The starting design is a 126-residue nanobody (VHH) that sits against the helices of a pyrin domain-containing protein from Sauria. All structures and binding effects described here come from computation, not experiment.

Target sequence: MEKTVKDHLVYKIRELGQDELKEFKSKLNTFPVKEGYNRIPWGELEKADVLDVVRKLIGYYKEDYAVEVTVKLLTDINKRDLAERLLKETGTALQRESGSSIVSPKQPIHLGNTS

Starting nanobody: EVQLVESGGGVVQPGGSLRLSCAASGFTSVLYGMHWVRQAPGKGPEWVSSITLIGATILYADSVKGRFTISRDNSKNTLYLQMNSLRPEDTALYYCARTDDFLGISPDAIDLFDYSSQGTLVTVSS

Predicted complex (target, then binder):
Amino acid sequence: MEKTVKDHLVYKIRELGQDELKEFKSKLNTFPVKEGYNRIPWGELEKADVLDVVRKLIGYYKEDYAVEVTVKLLTDINKRDLAERLLKETGTALQRESGSSIVSPKQPIHLGNTS
Amino acid sequence: EVQLVESGGGVVQPGGSLRLSCAASGFTSVLYGMHWVRQAPGKGPEWVSSITLIGATILYADSVKGRFTISRDNSKNTLYLQMNSLRPEDTALYYCARTDDFLGISPDAIDLFDYSSQGTLVTVSS
Repeated sequence: MEKTVKDHLVYKIRELGQDELKEFKSKLNTFPVKEGYNRIPWGELEKADVLDVVRKLIGYYKEDYAVEVTVKLLTDINKRDLAERLLKETGTALQRESGSSIVSPKQPIHLGNTS
Repeated sequence: EVQLVESGGGVVQPGGSLRLSCAASGFTSVLYGMHWVRQAPGKGPEWVSSITLIGATILYADSVKGRFTISRDNSKNTLYLQMNSLRPEDTALYYCARTDDFLGISPDAIDLFDYSSQGTLVTVSS
């Protein structure tokens, strides 16, 4: 069974040490999100473990934006190699869903799905 | 060695279409935003469009919205620009570029590109 985008996020964030995870969560809380998305409040991140963090990432940002936010955050905490591996691994997973098509944004339906 | 090589330019009538490609080598591009820029004769560079790592964010200059579509195929390390409903004012040298920071994409950030291609000429005329 091939790994999902969620699996890739969990495995990469799990590689962070305790202090690195704290820094990751802090930067995630203040991340300047693009229009149409809400920041994840600190109260939801403060005591979150890796699985909770990943659920929040996907829940707030959906899979594609969650991957890009995670890549940026990993890069900002000096984990560039980890960020590169995440992108390569999830790029394949996301493209398989579309049957090897060119990656392009779809026009989203934005109602009632932003938590 | 980082290289960006574009193709697909040519001469087309107004209302026509072209598809530009930009093949990247020397990097797997996972941390780079990719961009299309054009330079009309006698003018400075004009930002056209940008796409983030897996396409979660795409931006267009107002002058091309609704007519141009940027995309990328990360399995081929290739960037595309589909240009429809071309106009004479779209005549320009088109080139692709990358940046280290895919967030905060801005037309004024053209000077922040660390690598760009040589360009392919698009001429829209009768």

Residues are numbered sequentially along each chain, without antibody conventions. The nanobody's second binding loop surrounds target E68, hydrogen-bonding to it through T52 and the backbone of L53 to A56, while A56 and T57 bond to target K34. In the first loop, V30 rests on target L87, and L31 on target R80, A83 and E84. In the third, D100 and D101 form salt bridges with target R80 and K72, respectively, and F102 lies against target E68 and K72.

All edits are in the nanobody. Each mutant is built from and compared with the parent sequence, the best design up to that point, and its edits are carried forward only where stated.

## Mutant 1: L31D, I54N, T57K

Together, L31D, I54N and T57K are expected to reduce affinity. The mutant cannot be placed reliably on the target. Two hydrophobic contact residues become polar, and like charges may meet at target E84 and K34, but these effects cannot be separated.

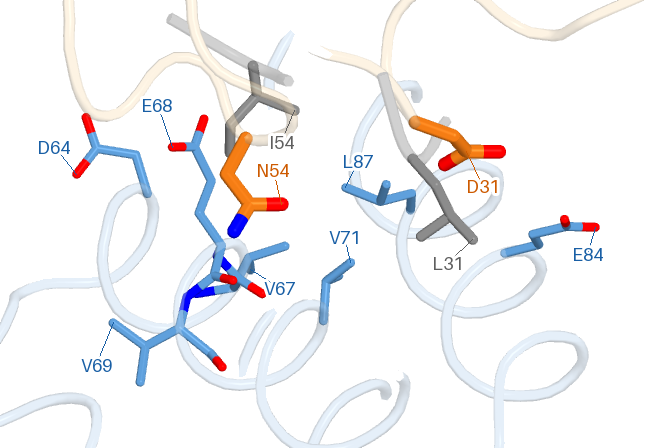
I54N and L31D overlaid on the parent pose near target D64, E68 and E84, with old side chains gray, new ones orange and target residues blue. Throughout, dashed lines are the polar contacts of just the one model drawn; a bond that most other predictions lack is treated as absent in the text.

## Mutant 2: L31M

With L31M, computed binding goes up. Methionine keeps target R80 and E84, leaves A83 and reaches V71 and L87, suggesting that its flexible chain fits this hydrophobic patch better. The pose shifts, at the cost of the nanobody's D100 and D101 salt bridges. L31M enters the parent sequence.

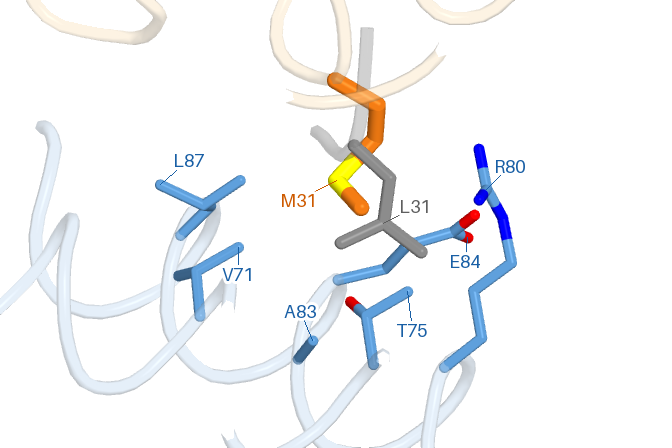
L31M among target V71, R80, E84 and L87.

## Mutant 3: A56Y

A56Y makes the modelled interaction much weaker, and no dependable pose emerges. The alanine sits against target D64, Y65 and E68, with its backbone bonded to K34 and E68. An aromatic ring is probably too large for so close an approach.

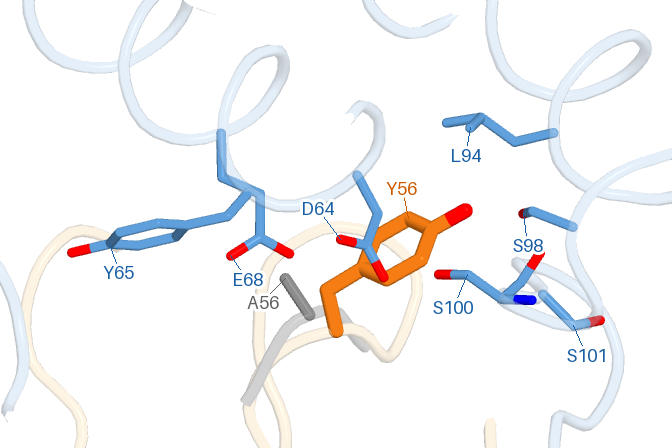
A56Y overlaid on the parent pose beside target D64, Y65 and E68.

## Mutant 4: M31Y, I54Q, G55A, I58V

When M31Y, I54Q, G55A and I58V are combined, computed binding goes down sharply. The placement is uncertain, as is the cause. Tyrosine may crowd the methionine's site, while I54Q and G55A may disturb the turn around target E68.

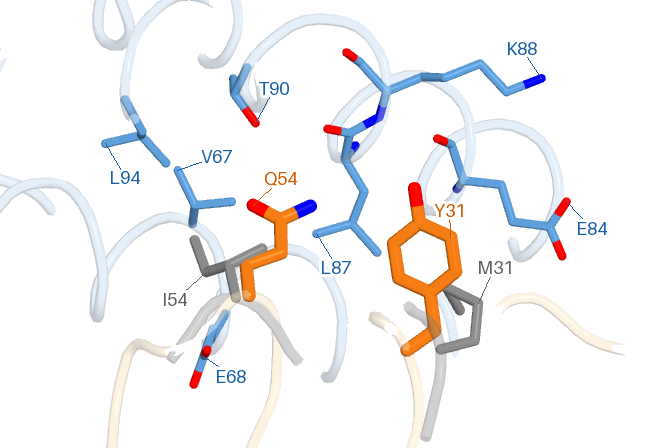
I54Q and M31Y superposed on the parent pose near target E68, E84 and L87.

## Mutant 5: T52S, I58L

T52S and I58L leave computed binding about the same. Although the pose shifts, serine retains the hydrogen bond to target E68, suggesting that threonine's hydroxyl matters more than its methyl group. Nanobody position 58 has no consistent contact in either design.

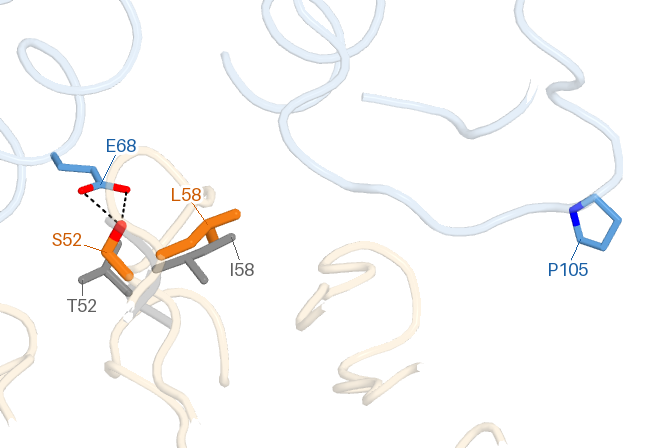
T52S and I58L with target E68 and P105.

## Mutant 6: V30M, I54V

The pair V30M and I54V is expected to enhance affinity. In a shifted pose, nanobody M30 spans target E84, L87 and K88, where valine met only L87. Nanobody V54 trades target V67 for L94 and keeps D64 and E68. Methionine's longer reach may help, though neither edit is tested alone. Both are carried forward.

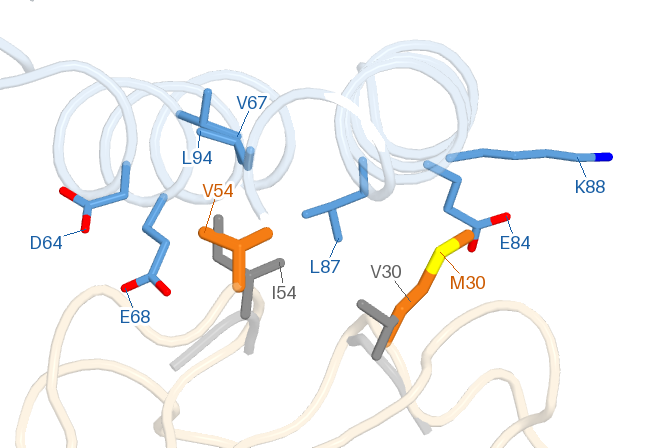
I54V and V30M beside target D64, E68, L87, K88 and L94.

## Mutant 7: M30V, T52G

With M30V and T52G, the modelled interaction gets far weaker. No reliable pose is found. Glycine removes the hydroxyl that bonds to target E68 and may loosen the loop, while valine probably gives up the reach to target E84 and K88.

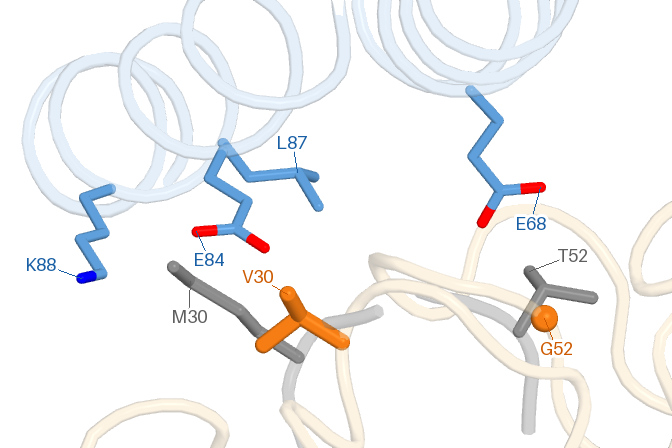
M30V and T52G with target E68, E84, L87 and K88.

## Mutant 8: T52N

T52N alone is expected to reduce affinity greatly, leaving the nanobody's placement unresolved. Asparagine can form hydrogen bonds, but its longer, planar amide presumably cannot meet target E68 as the hydroxyl of threonine or serine does.

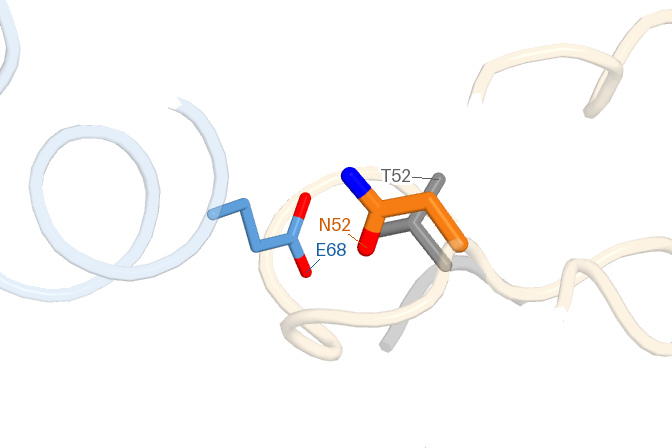
T52N overlaid on the parent pose next to target E68.

## Mutant 9: M30D, T57V, F102T, L103D

After M30D, T57V, F102T and L103D, computed binding goes down steeply, with no well-defined complex. Possible causes include a negative charge beside target E84 and L87, loss of the hydrogen bond to target K34, and less packing against target K72.

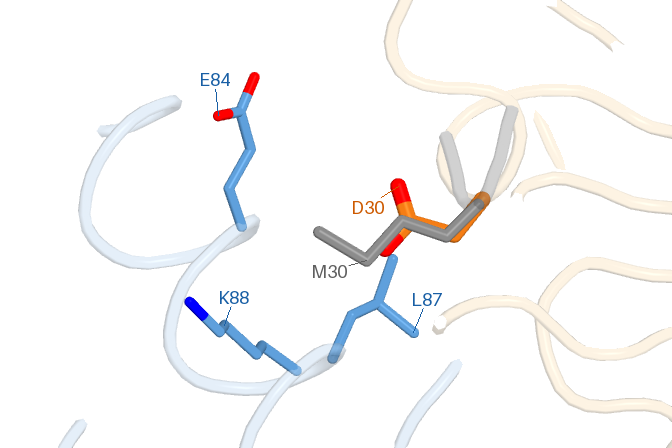
M30D superposed on the parent pose near target E84, L87 and K88.

## Mutant 10: L53F

L53F weakens the modelled interaction. Leucine contacts target E68, V71 and L87, whereas phenylalanine lies on L87 and G91 and loses the backbone bond to E68. The ring appears to displace the nanobody: its T57 gains a backbone bond to target E68, but M30 leaves target L87 and K88, and M31 leaves target V71.

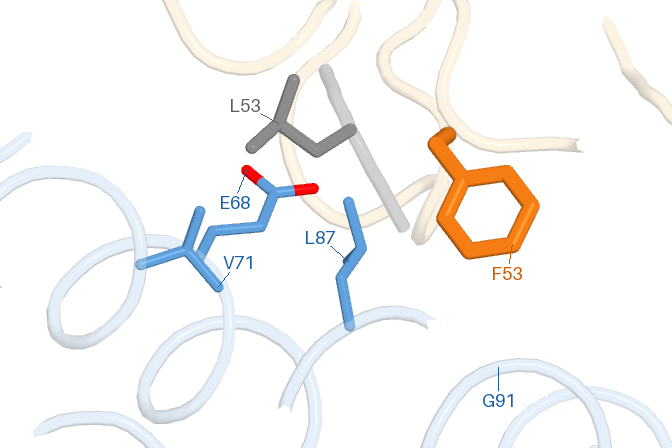
L53F among target E68, V71, L87 and G91.

## Mutant 11: M31L, Y32F, A56V, F102M

M31L, Y32F, A56V and F102M together leave expected affinity essentially unchanged. In a different pose, nanobody L31 loses target V71, V56 packs against target K34 instead of bonding to it, and M102 adds target T75. Nanobody position 32 still only grazes target R80. Gains and losses may cancel.

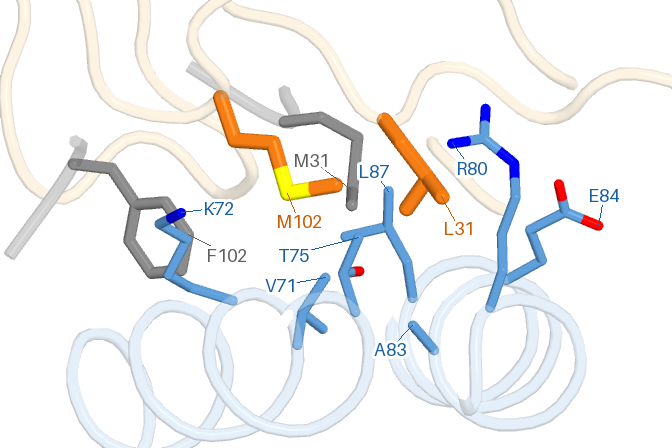
M31L and F102M with target V71, K72, T75, R80 and L87.

## Mutant 12: M30E, M31K

With M30E and M31K, computed binding goes down by a wide margin. The mutant has no trustworthy pose. Both methionines cover target L87, and M31 also reaches target V71, a nonpolar surface where burying charges is probably costly.

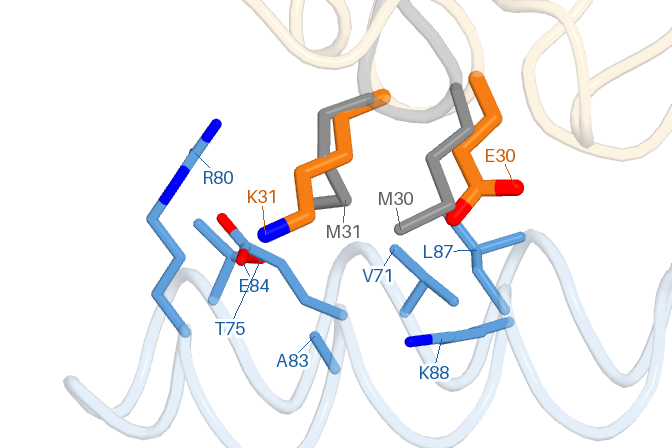
M30E and M31K overlaid on the parent pose near target V71, E84, L87 and K88.

## Mutant 13: L53R, V54I

L53R with V54I is expected to reduce affinity severely, and the binding geometry becomes uncertain. Earlier designs accommodate isoleucine at nanobody position 54, so the likelier cause is arginine, which brings a charge to target V71 and L87.

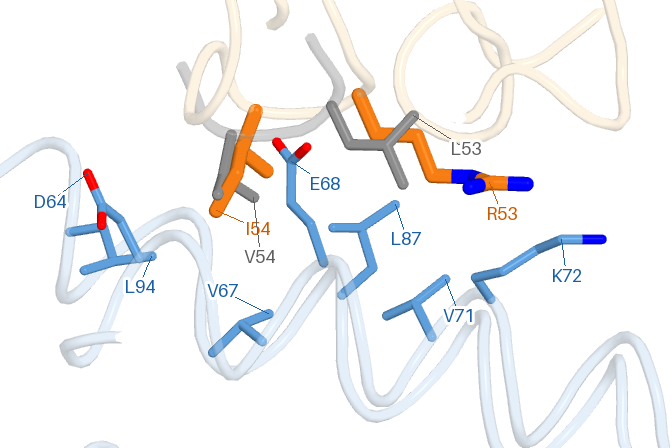
V54I and L53R beside target D64, E68, V71 and L87.

## Mutant 14: T28S, S29F, G33A, D100F

On adding T28S, S29F, G33A and D100F, the modelled interaction gets stronger. The contacts do not readily explain why: nanobody S28 just brushes target E84, and the other three hold no lasting contact. The pose shifts, and nanobody F102 regains target E68. All four edits join the parent sequence.

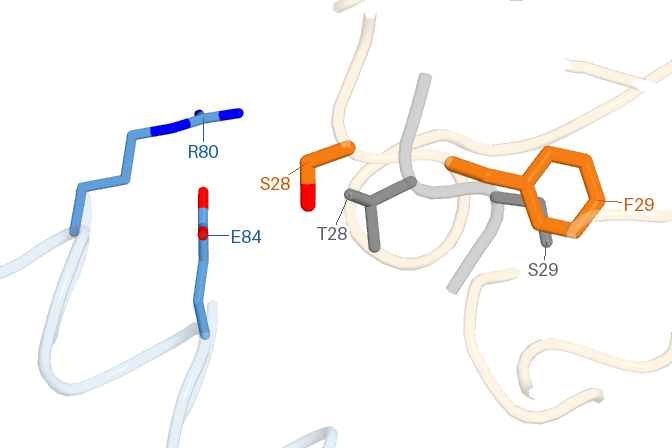
T28S and S29F near target R80 and E84.

## Mutant 15: F102I, S106G, D111R

With F102I, S106G and D111R, computed binding goes up. Isoleucine keeps target E68 and K72 and exchanges V71 for F31. As the pose shifts, nanobody T57, D101 and L103 gain packing against target K34, K72 and P32, respectively. The smaller side chain may let the loop settle closer, although the other two edits, which make no stable contact, could act indirectly. All three are retained.

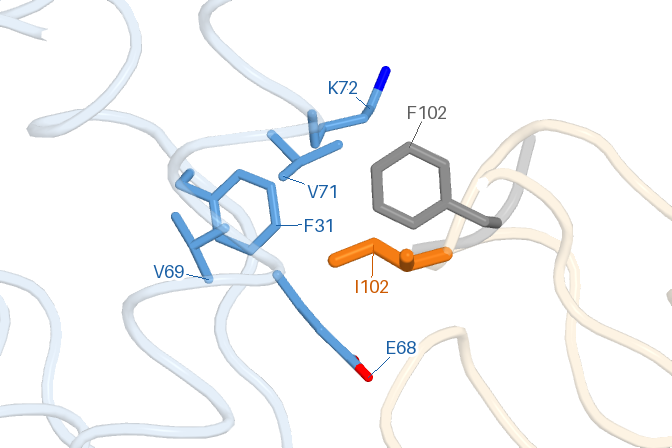
F102I among target F31, E68, V71 and K72.

## Mutant 16: T52Y, D101S

T52Y and D101S make the modelled interaction much weaker. Tyrosine leans on target E68 without threonine's hydrogen bond, and serine loses the salt bridge to target K72, which is present again in the parent sequence. Nanobody T57 gains bonds to target E68, but L53 lets go of it, suggesting that the ring pushes the loop out of place.

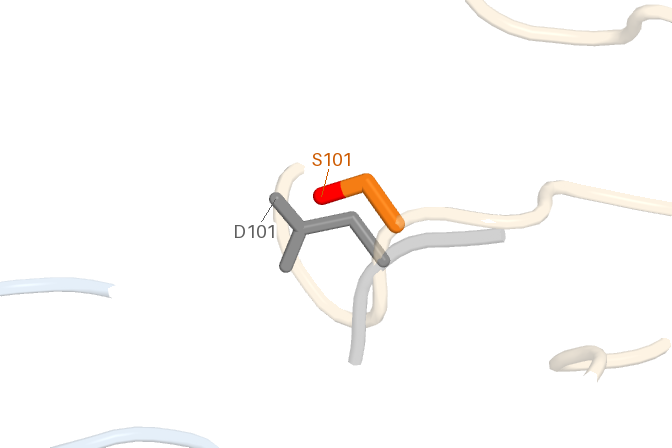
D101S, with the parent nanobody laid onto the new pose and no target residue near enough to draw.

## Mutant 17: M30V, V54I, F100D, I102F

The reversions M30V, V54I, F100D and I102F are expected to reduce affinity. Nanobody I54 adds target V67, but V30 loses target K88 and F102 loses target F31 and E68. In the parent sequence, F100 now rests on target T75 and R80, contacts that aspartate lacks. The combined loss of packing is a plausible cause.

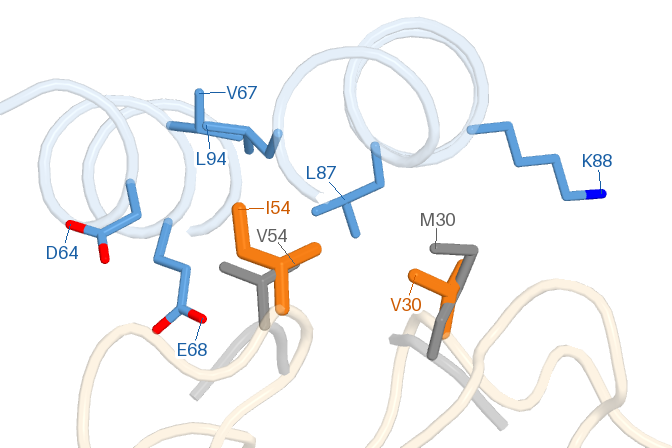
V54I and M30V beside target V67, E68, L87 and K88.

## Mutant 18: I110L

I110L has no appreciable effect on computed binding. The pose shifts, but neither side chain steadily engages the target, and the parent sequence stands.

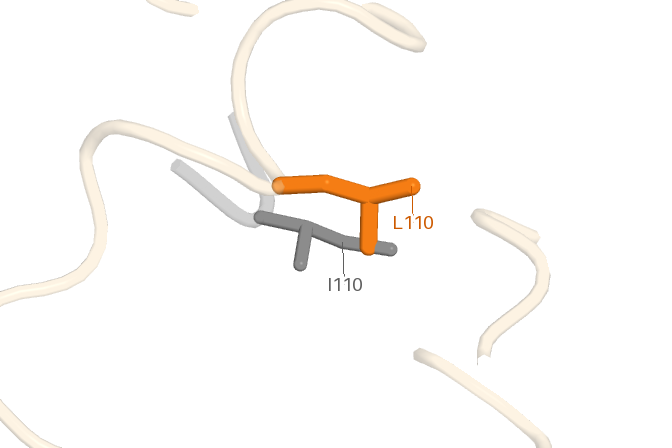
I110L, with no target residue close enough to show.

## Final design

The best design is mutant 15, whose computed binding is far stronger than that of the start. It carries T28S, S29F, V30M, L31M, G33A, I54V, D100F, F102I, S106G and D111R, and its interface is predicted with confidence.

Final nanobody: EVQLVESGGGVVQPGGSLRLSCAASGFSFMMYAMHWVRQAPGKGPEWVSSITLVGATILYADSVKGRFTISRDNSKNTLYLQMNSLRPEDTALYYCARTFDILGIGPDAIRLFDYSSQGTLVTVSS

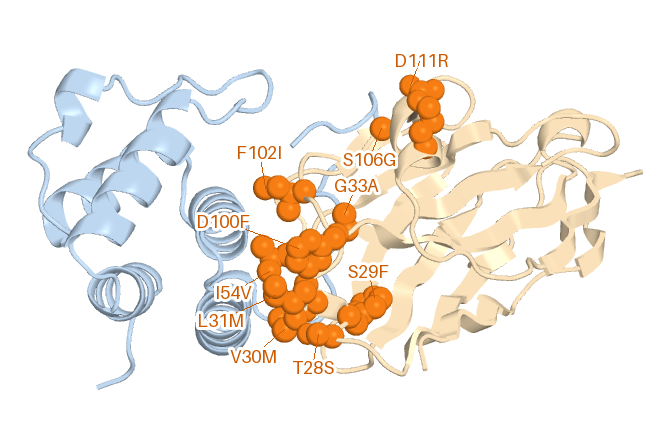
The final complex, with the target pale blue, the nanobody pale orange and side chains that differ from the start as orange spheres.

The predictions favor a binder that wraps target E68 in backbone hydrogen bonds from positions 53 to 56. This loop does best with a short hydroxyl side chain at 52, leucine at 53, an aliphatic residue at 54 and small residues at 55 and 56, with T57 bonding to target K34. Beside it, flexible hydrophobic side chains at binder positions 30 and 31 cover target V71 and L87, the evidence being clearest for M31. In the third loop, the favored combination places binder F100 on target T75 and R80, D101 against target K72, and I102 and L103 by target F31, though none is tested singly.

The predictions disfavor asparagine at binder position 52 and aromatic rings at 53 or 56. Less directly, the combined edits argue against glycine or tyrosine at 52 and against charges at 30, 31 or 53.